Student: The target is an AraC-family bacterial regulatory helix-turn-helix protein: MQELAERINMTERTLARYSQKELGMSLHEWRQRLKVMKAMTMLNQGKTIESIAFDLGYASASAFIYMFKRWMGFTPDQFRKLYQ

The starting nanobody, numbered sequentially along its chain, is: QVQLVESGGGLVQAGGSLRLSCAASGRTFGIFIMGWFRQAQGKEREFVATILTYVSLTYYTNSVKGRFTISRDDATNTVYLQMNSLKPEDTAIYYCAASTSLNFARAHREELYAYWGQGTQVTVSS

Predicted structure:
Amino acid sequence: MQELAERINMTERTLARYSQKELGMSLHEWRQRLKVMKAMTMLNQGKTIESIAFDLGYASASAFIYMFKRWMGFTPDQFRKLYQ
Amino acid sequence: QVQLVESGGGLVQAGGSLRLSCAASGRTFGIFIMGWFRQAQGKEREFVATILTYVSLTYYTNSVKGRFTISRDDATNTVYLQMNSLKPEDTAIYYCAASTSLNFARAHREELYAYWGQGTQVTVSS
């Protein structure tokens, strides 16, 4: 997770310089994926859904839940249960 | 462009073990999900195991639970399938697959995976 967190932080600035050729997707799409990866880390740390939504800049917990399910196929609560 | 190369297949007696390896090369930066599928002669290719690499979350088809373990070595960008207590019905060509998707709920589906290896034969004799 430390390597992922470091890559995510560097990737936001570095992604402004990577071509779509290297990533196979738009910079906008890649930024959304980075938010999902950060959310996974926060979920593993036991943070609340509302706290995660706030930290990632979502208008509400519902908006975060919708985004997370769209990308992962699970709600954040369902994802957490996979680790039991 | 991502290339996947499987290795470690072979002939083994029932009850034995094999470890399959899948080395990923190329633009692997965006690969989040890697998995193993297998195809026995005369059958459709079926899901075996998958791993969400960033958090090491795994999922297995029921027939291999407790016998097979998928894992990843970050240093070598290699995914493994440790296969224990092998049975003749595990005989198949095993394919490594990789996806740029984060949709782990669908990681058992072939359609999620954009990149595929050429396969390695595993034969389990009775």
């Amino acid at each position: 997770m430390q390597e992922l967190a470091e890559r995510i932080n560097m990737t936001e600035r570095t992604l402004a310089r990577y071509s779509q050729k290297e990533l196979g997707m738009s910079l906008h799409e890649w930024r959304q994926r980075l938010k999902v990866m950060k959310a996974m880390t926060m979920l593993n740390q036991g943070k609340t859904i509302e706290s995660i939504a706030f930290d990632l800049g979502y208008a509400s917990a519902s908006a975060f839940i919708y985004m997370f399910k769209r990308w992962m196929g699970f709600t954040p609560d369902q994802f957490r249960k996979l680790y039991q | 462009q991502v290339q996947l190369v499987e290795s470690g297949g072979g002939l083994v007696q029932a009850g034995g073990s094999l470890r399959l390896s899948c080395a990923a090369s190329g633009r692997t930066f965006g690969i989040f999900i890697m998995g193993w599928f297998r195809q026995a002669q005369g059958k459709e290719r079926e899901f075996v195991a998958t791993i969400l690499t960033y958090v090491s979350l795994t999922y297995y088809t029921n027939s291999v639970k407790g016998r097979f373990t998928i894992s990843r070595d970050d240093a070598t960008n290699t995914v493994y399938l440790q296969m224990n207590s092998l049975k003749p019905e595990d005989t198949a060509i095993y394919y490594c697959a990789a996806s740029t998707s984060l949709n782990f709920a669908r990681a058992h589906r072939e359609e999620l995976y954009a990149y595929w290896g050429q396969g390695t034969q595993v034969t389990v004799s009775s």

Tutor: All structures and binding effects here come from computation, not experiment.

Student: What does G30E/F104W do? The binder's G30, in CDR1, grazes target W30. Its F104, in CDR3, rests against target F74 and forms a backbone hydrogen bond with M72.

Tutor: The pair is predicted to be neutral, so the starting design remains the template, the running best on which candidates are built. E30 leans on target W30, while W104 repeats the phenylalanine's contacts, so the larger ring seems to add little.

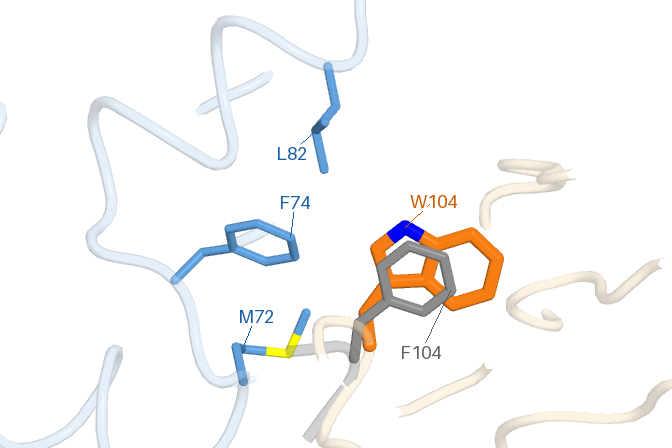
F104W beside target M72, F74 and L82, with the old side chain gray, the new one orange and target residues blue. Throughout, dashed lines are the polar contacts of just the one model drawn; only those that persist from model to model count as bonds in the text.

Student: What about F29E/N103D? Binder F29 lies against target L23 and W30. Binder N103 touches M72 and bonds backbone to backbone with W71.

Tutor: Predicted affinity holds steady, and the template stays. E29 only brushes its partners, and D103 loses M72 but keeps the backbone bond. Those side-chain contacts may contribute little.

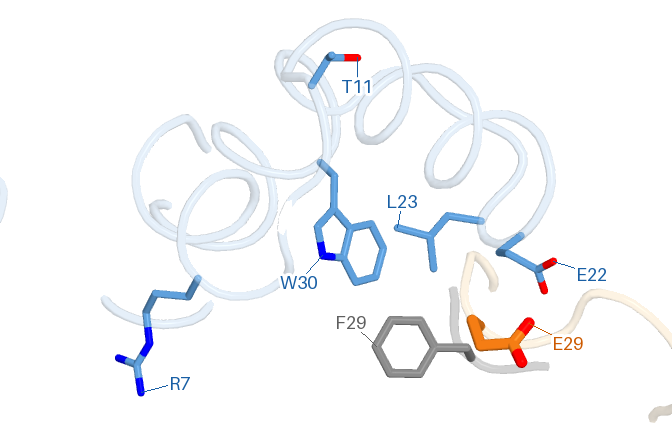
F29E with target R7, T11, E22, L23 and W30.

Student: And F32Y/A105I? In CDR1, F32 contacts target W30 and M37. In CDR3, A105 sits against G73 and F74, its backbone bonded to that of M72.

Tutor: This candidate is a far poorer predicted binder and is dropped. Its position on the target is too uncertain to read contacts from. The added hydroxyl or the branched isoleucine might fit badly, but I cannot separate them.

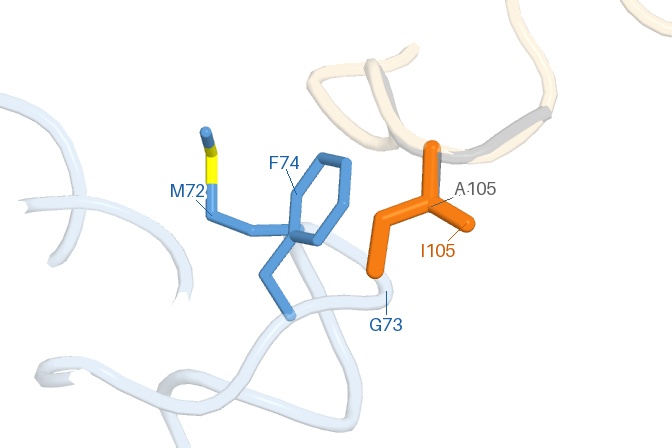
A105I, overlaid on the template's pose, with target M72, G73 and F74.

Student: How does F29W/L102M fare? F29 meets target L23 and W30, and CDR3's L102 meets R33 and V36.

Tutor: The modelled interaction gets stronger, and this becomes the template. Both new residues keep the same partners. A broader ring and a more flexible hydrophobic chain may fit them more closely, though the contacts alone don't explain the gain.

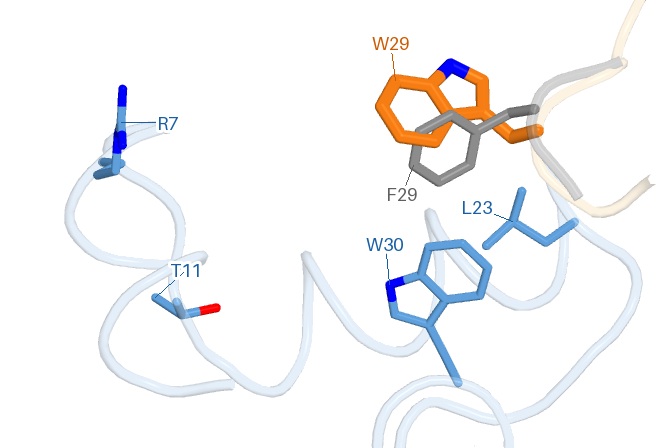
F29W with target R7, T11, L23 and W30.

Student: What happens with L57H/F104D? L57, in CDR2, nestles against target F79 and L82, while F104 has its F74 contact and M72 backbone bond.

Tutor: Predicted affinity falls sharply, so neither edit is kept. H57 touches F79 and Y83 and hydrogen-bonds to N44. D104 retains the old contacts and adds a hydrogen bond to Y83. But the binder shifts, separating its W29 from target W30 and its V55 from Y83. New polar bonds probably cannot repay the loss of nonpolar side chains on this hydrophobic patch.

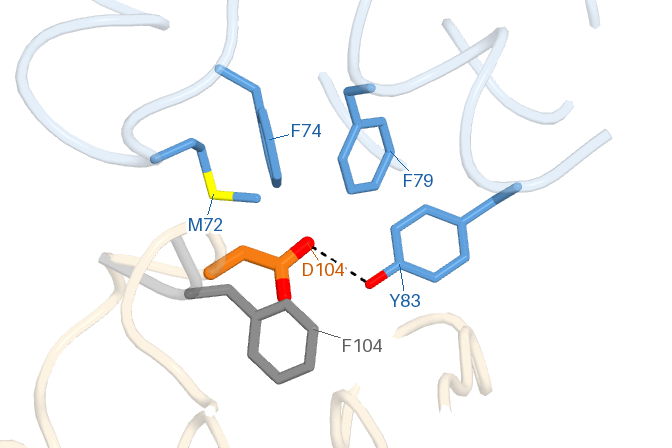
F104D with target M72, F74, F79 and Y83.

Student: And Y54F/V55N, both in CDR2? Y54 lies on target M37 and M40 and hydrogen-bonds to T41. V55 touches M40 and Y83.

Tutor: These edits are expected to enhance affinity, and both enter the template. F54 gives up the T41 bond but keeps the methionines, and N55 hydrogen-bonds to Y83. In CDR3, M102 now reaches target M72 and F104 reaches L82, so the benefit may partly reflect better seating of that loop.

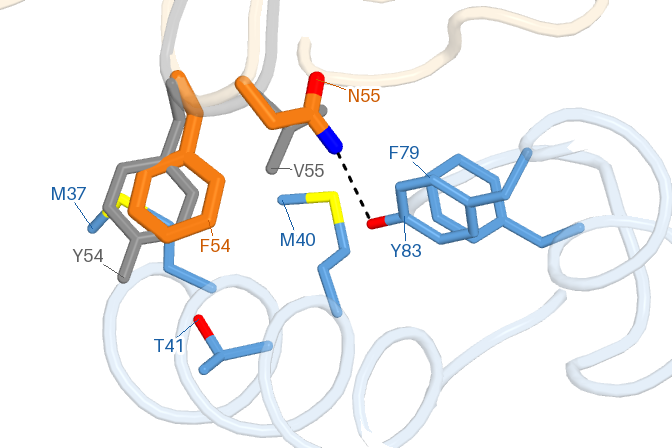
Y54F/V55N with target M37, M40, T41, F79 and Y83.

Student: What about F54V/F104L? F54 covers target M37 and M40, and F104 touches F74 and L82 besides bonding to M72.

Tutor: The pair is predicted to be deleterious and is discarded. V54 reaches only M40. L104 keeps the backbone bond and lies against M72 and F74, but misses L82. Both remain hydrophobic, so reduced reach is a plausible cause.

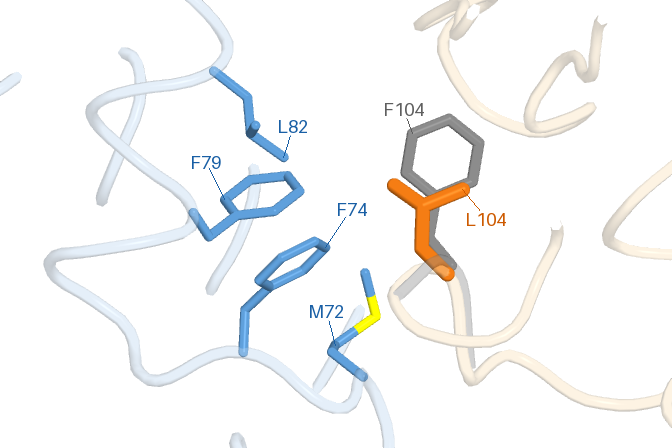
F104L with target M72, F74, F79 and L82.

Student: How about W29Y/F32E? Binder W29 contacts target L23 and W30, and F32 contacts W30, R33 and M37.

Tutor: The modelled interaction is about as strong as before, leaving the template in place. Y29 keeps the same partners, E32 forms a salt bridge with R33, and M102 picks up M37. The charge pairing may offset the lost aromatic surface.

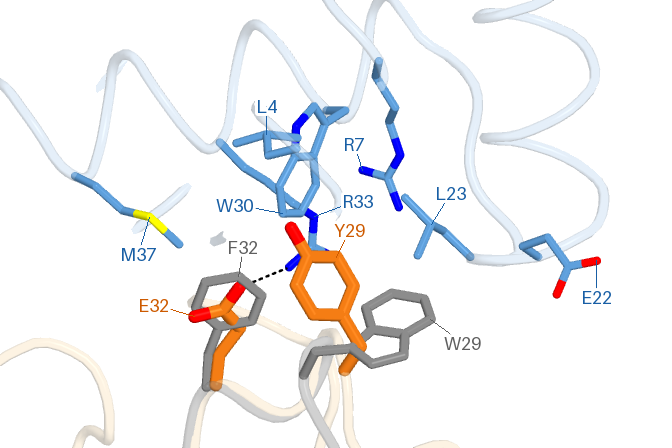
W29Y/F32E with target L4, R7, E22, L23, W30, R33 and M37.

Student: What does W29G/F54V do, with W29 against target L23 and W30, and F54 against M37 and M40?

Tutor: It gives a poorer predicted binder, which is set aside. G29 makes no lasting contact, while V54 touches both methionines this time. F54V has now appeared in two weaker candidates, suggesting valine is too small there, although it is never tried alone.

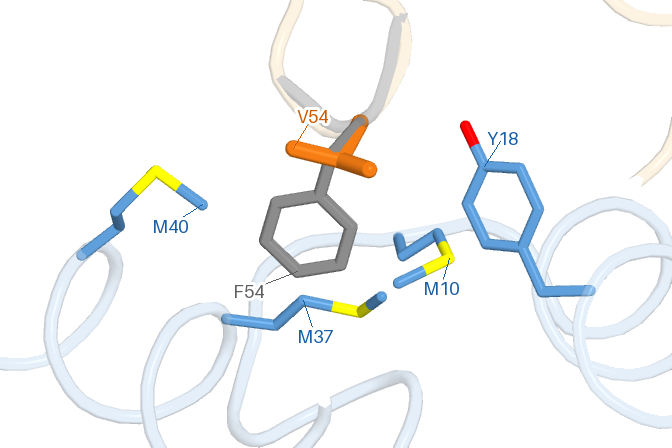
F54V, with the template overlaid on the new pose, beside target M10, Y18, M37 and M40.

Student: And F32Y/N55V? F32 spans target W30, R33 and M37, and N55 hydrogen-bonds to Y83.

Tutor: This is expected to reduce affinity, so the template stands. Y32 retains only M37, and V55 touches Y83 without the bond. The M102 contact with M72 and the F104 contact with L82, which arrived alongside N55, disappear. Asparagine may support that arrangement, but the tyrosine could also be costly.

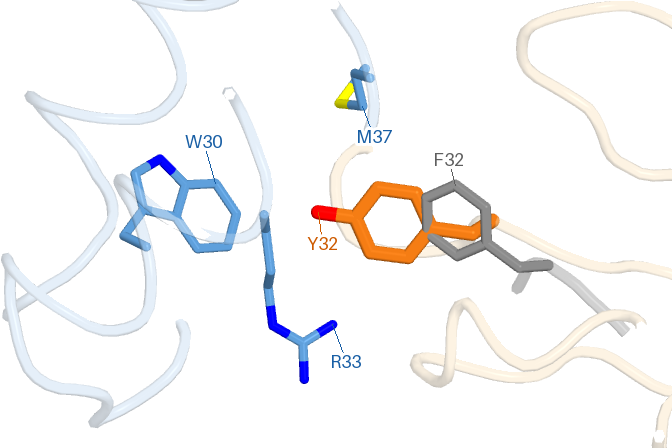
F32Y with target W30, R33 and M37.

Student: What of F54Q/F104W? F54 sits on target M37 and M40, and F104 on F74 and L82, with its backbone bonded to M72.

Tutor: Predicted affinity is essentially unchanged, and neither edit is adopted. Q54 still meets both methionines, so length may matter more than aromaticity there. W104 keeps F74 and the backbone bond but loses L82, while binder R27 gains a hydrogen bond to the backbone of target K21.

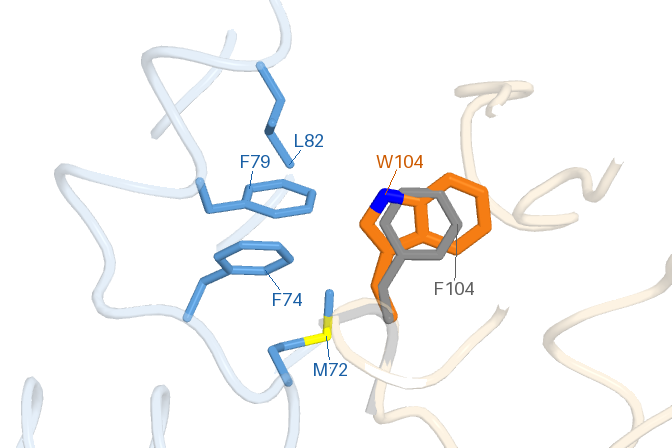
F104W with target M72, F74, F79 and L82.

Student: How does L57A/A105Y turn out? L57 touches target F79, L82 and Y83. A105 touches G73 and F74 and bonds to the M72 backbone.

Tutor: The modelled interaction gets much weaker, and the candidate is rejected. A57 scarcely reaches F79, and M102 loses M72, whereas Y105 preserves all the alanine's contacts. That points toward the missing leucine, which likely leaves the hydrophobic patch uncovered.

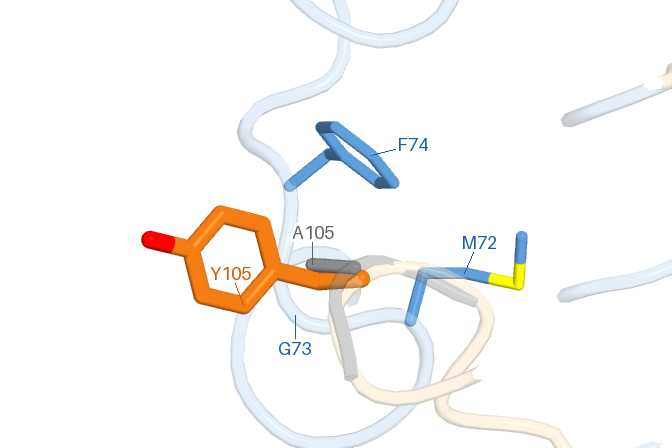
A105Y with target M72, G73 and F74.

Student: What about W29V/N103L? W29 rests on target L23 and W30, while N103 touches M72 and shares a backbone bond with W71.

Tutor: The effect is predicted to be neutral, so the template is retained. Both replacements keep those contacts, and R27 again bonds to the K21 backbone. Position 29 apparently needs no ring, and leucine can make the bond at 103 because it uses only main-chain atoms.

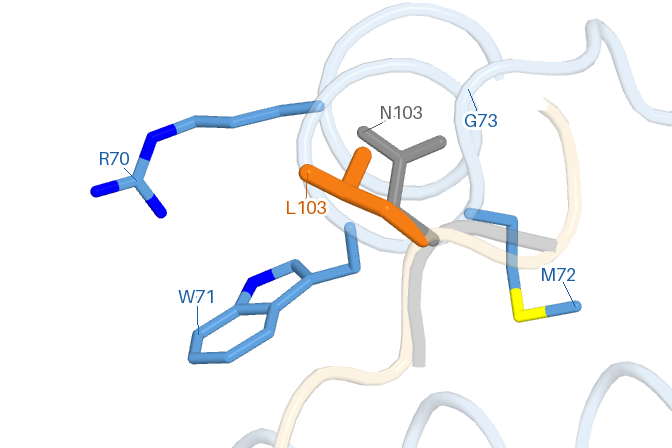
N103L with target R70, W71, M72 and G73.

Student: And G30I/A105Y? Binder G30 only skims target W30, and A105 lies by G73 and F74 with its backbone bond to M72.

Tutor: This pair is predicted to be beneficial and becomes the template. I30 finds target M25, a hydrophobic contact glycine could not offer. W29 gains a hydrogen bond to the L23 backbone, while R27 loses one to the E22 backbone. Y105 again keeps the alanine's contacts. Its share of the gain is unknown, but its presence here strengthens the case against L57A.

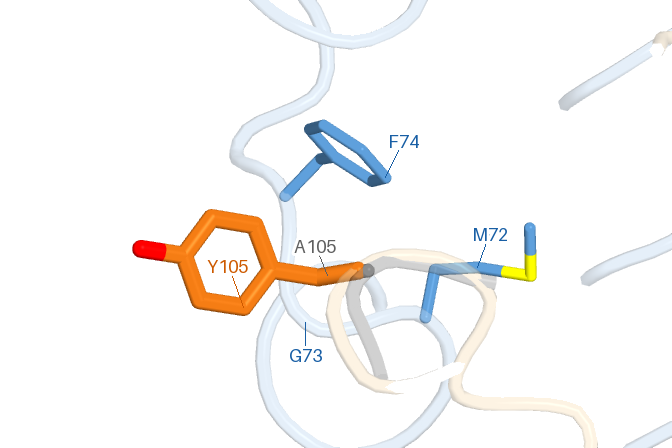
A105Y with target M72, G73 and F74.

Student: What happens with N55I/N103S? N55 hydrogen-bonds to target Y83, and N103 has its M72 contact and W71 backbone bond.

Tutor: The edits are expected to reduce affinity greatly and are not carried forward. I55 touches L4, M40 and Y83 but cannot make the side-chain hydrogen bond. S103 keeps only its backbone bond. L57 loses Y83, M102 loses M72 and F104 loses L82, echoing the N55V candidate. Since D103 also lost M72 without evident cost, I suspect position 55 more.

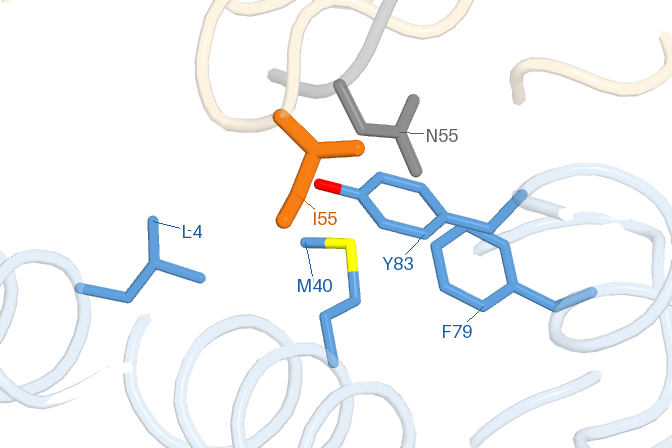
N55I with target L4, M40, F79 and Y83.

Student: And L52Q/N103W? L52, in CDR2, sits against target M40 and F79, while N103 adjoins W71 and M72.

Tutor: Predicted affinity drops steeply, and the template is kept. No reliable binding arrangement emerges, so the cause is uncertain. Glutamine puts a polar group into a hydrophobic spot, and tryptophan may crowd the backbone pairing.

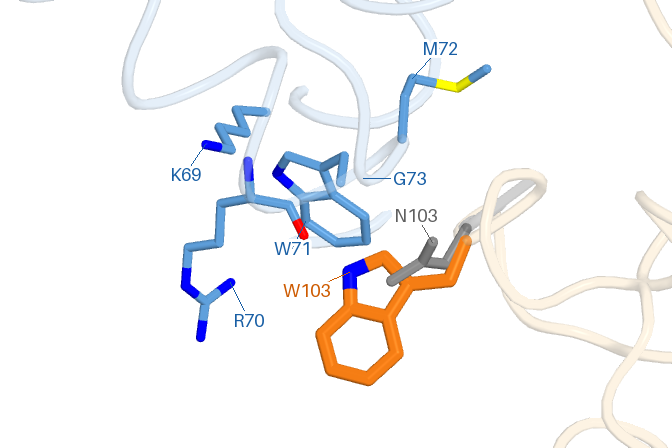
N103W, overlaid on the template's pose, with target K69, R70, W71, M72 and G73.

Student: Which design is best overall?

Tutor: The one carrying F29W/G30I/Y54F/V55N/L102M/A105Y, a far better predicted binder than the start, with a confidently modelled interface: QVQLVESGGGLVQAGGSLRLSCAASGRTWIIFIMGWFRQAQGKEREFVATILTFNSLTYYTNSVKGRFTISRDDATNTVYLQMNSLKPEDTAIYYCAASTSMNFYRAHREELYAYWGQGTQVTVSS

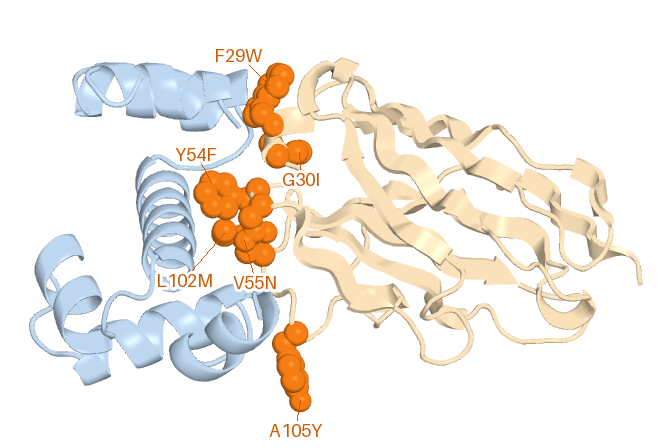
The final complex, with the target pale blue, the binder pale orange and side chains that differ from the start as orange spheres.

Student: So what does this target want from a binder?

Tutor: The predictions favor broad hydrophobic coverage with well-placed hydrogen bonds, though paired edits leave individual contributions uncertain. In CDR2, they favor leucines at 52 and 57 against the target's M40, F79, L82 and Y83 surface. Position 54 suits a side chain long enough to cover M37 and M40, and 55 an asparagine bonding to Y83.

In CDR3, binder residues 103 to 105 pair through their backbones with target W71 and M72. An aromatic at 104 suits F74, tyrosine fits at 105, and methionine at 102 spans R33, V36 and M72. In CDR1, isoleucine at 30 reaches M25, and 32 takes phenylalanine or, apparently, a glutamate paired with R33. Position 29 is tolerant, with tryptophan in the best design.

The predictions argue against shrinking 57, making 52 or 57 polar, valine at 54, branched hydrophobic residues at 55 and tyrosine at 32. Aspartate or leucine at 104, serine or tryptophan at 103 and isoleucine at 105 also warrant caution, each having appeared only in a poorer predicted binder.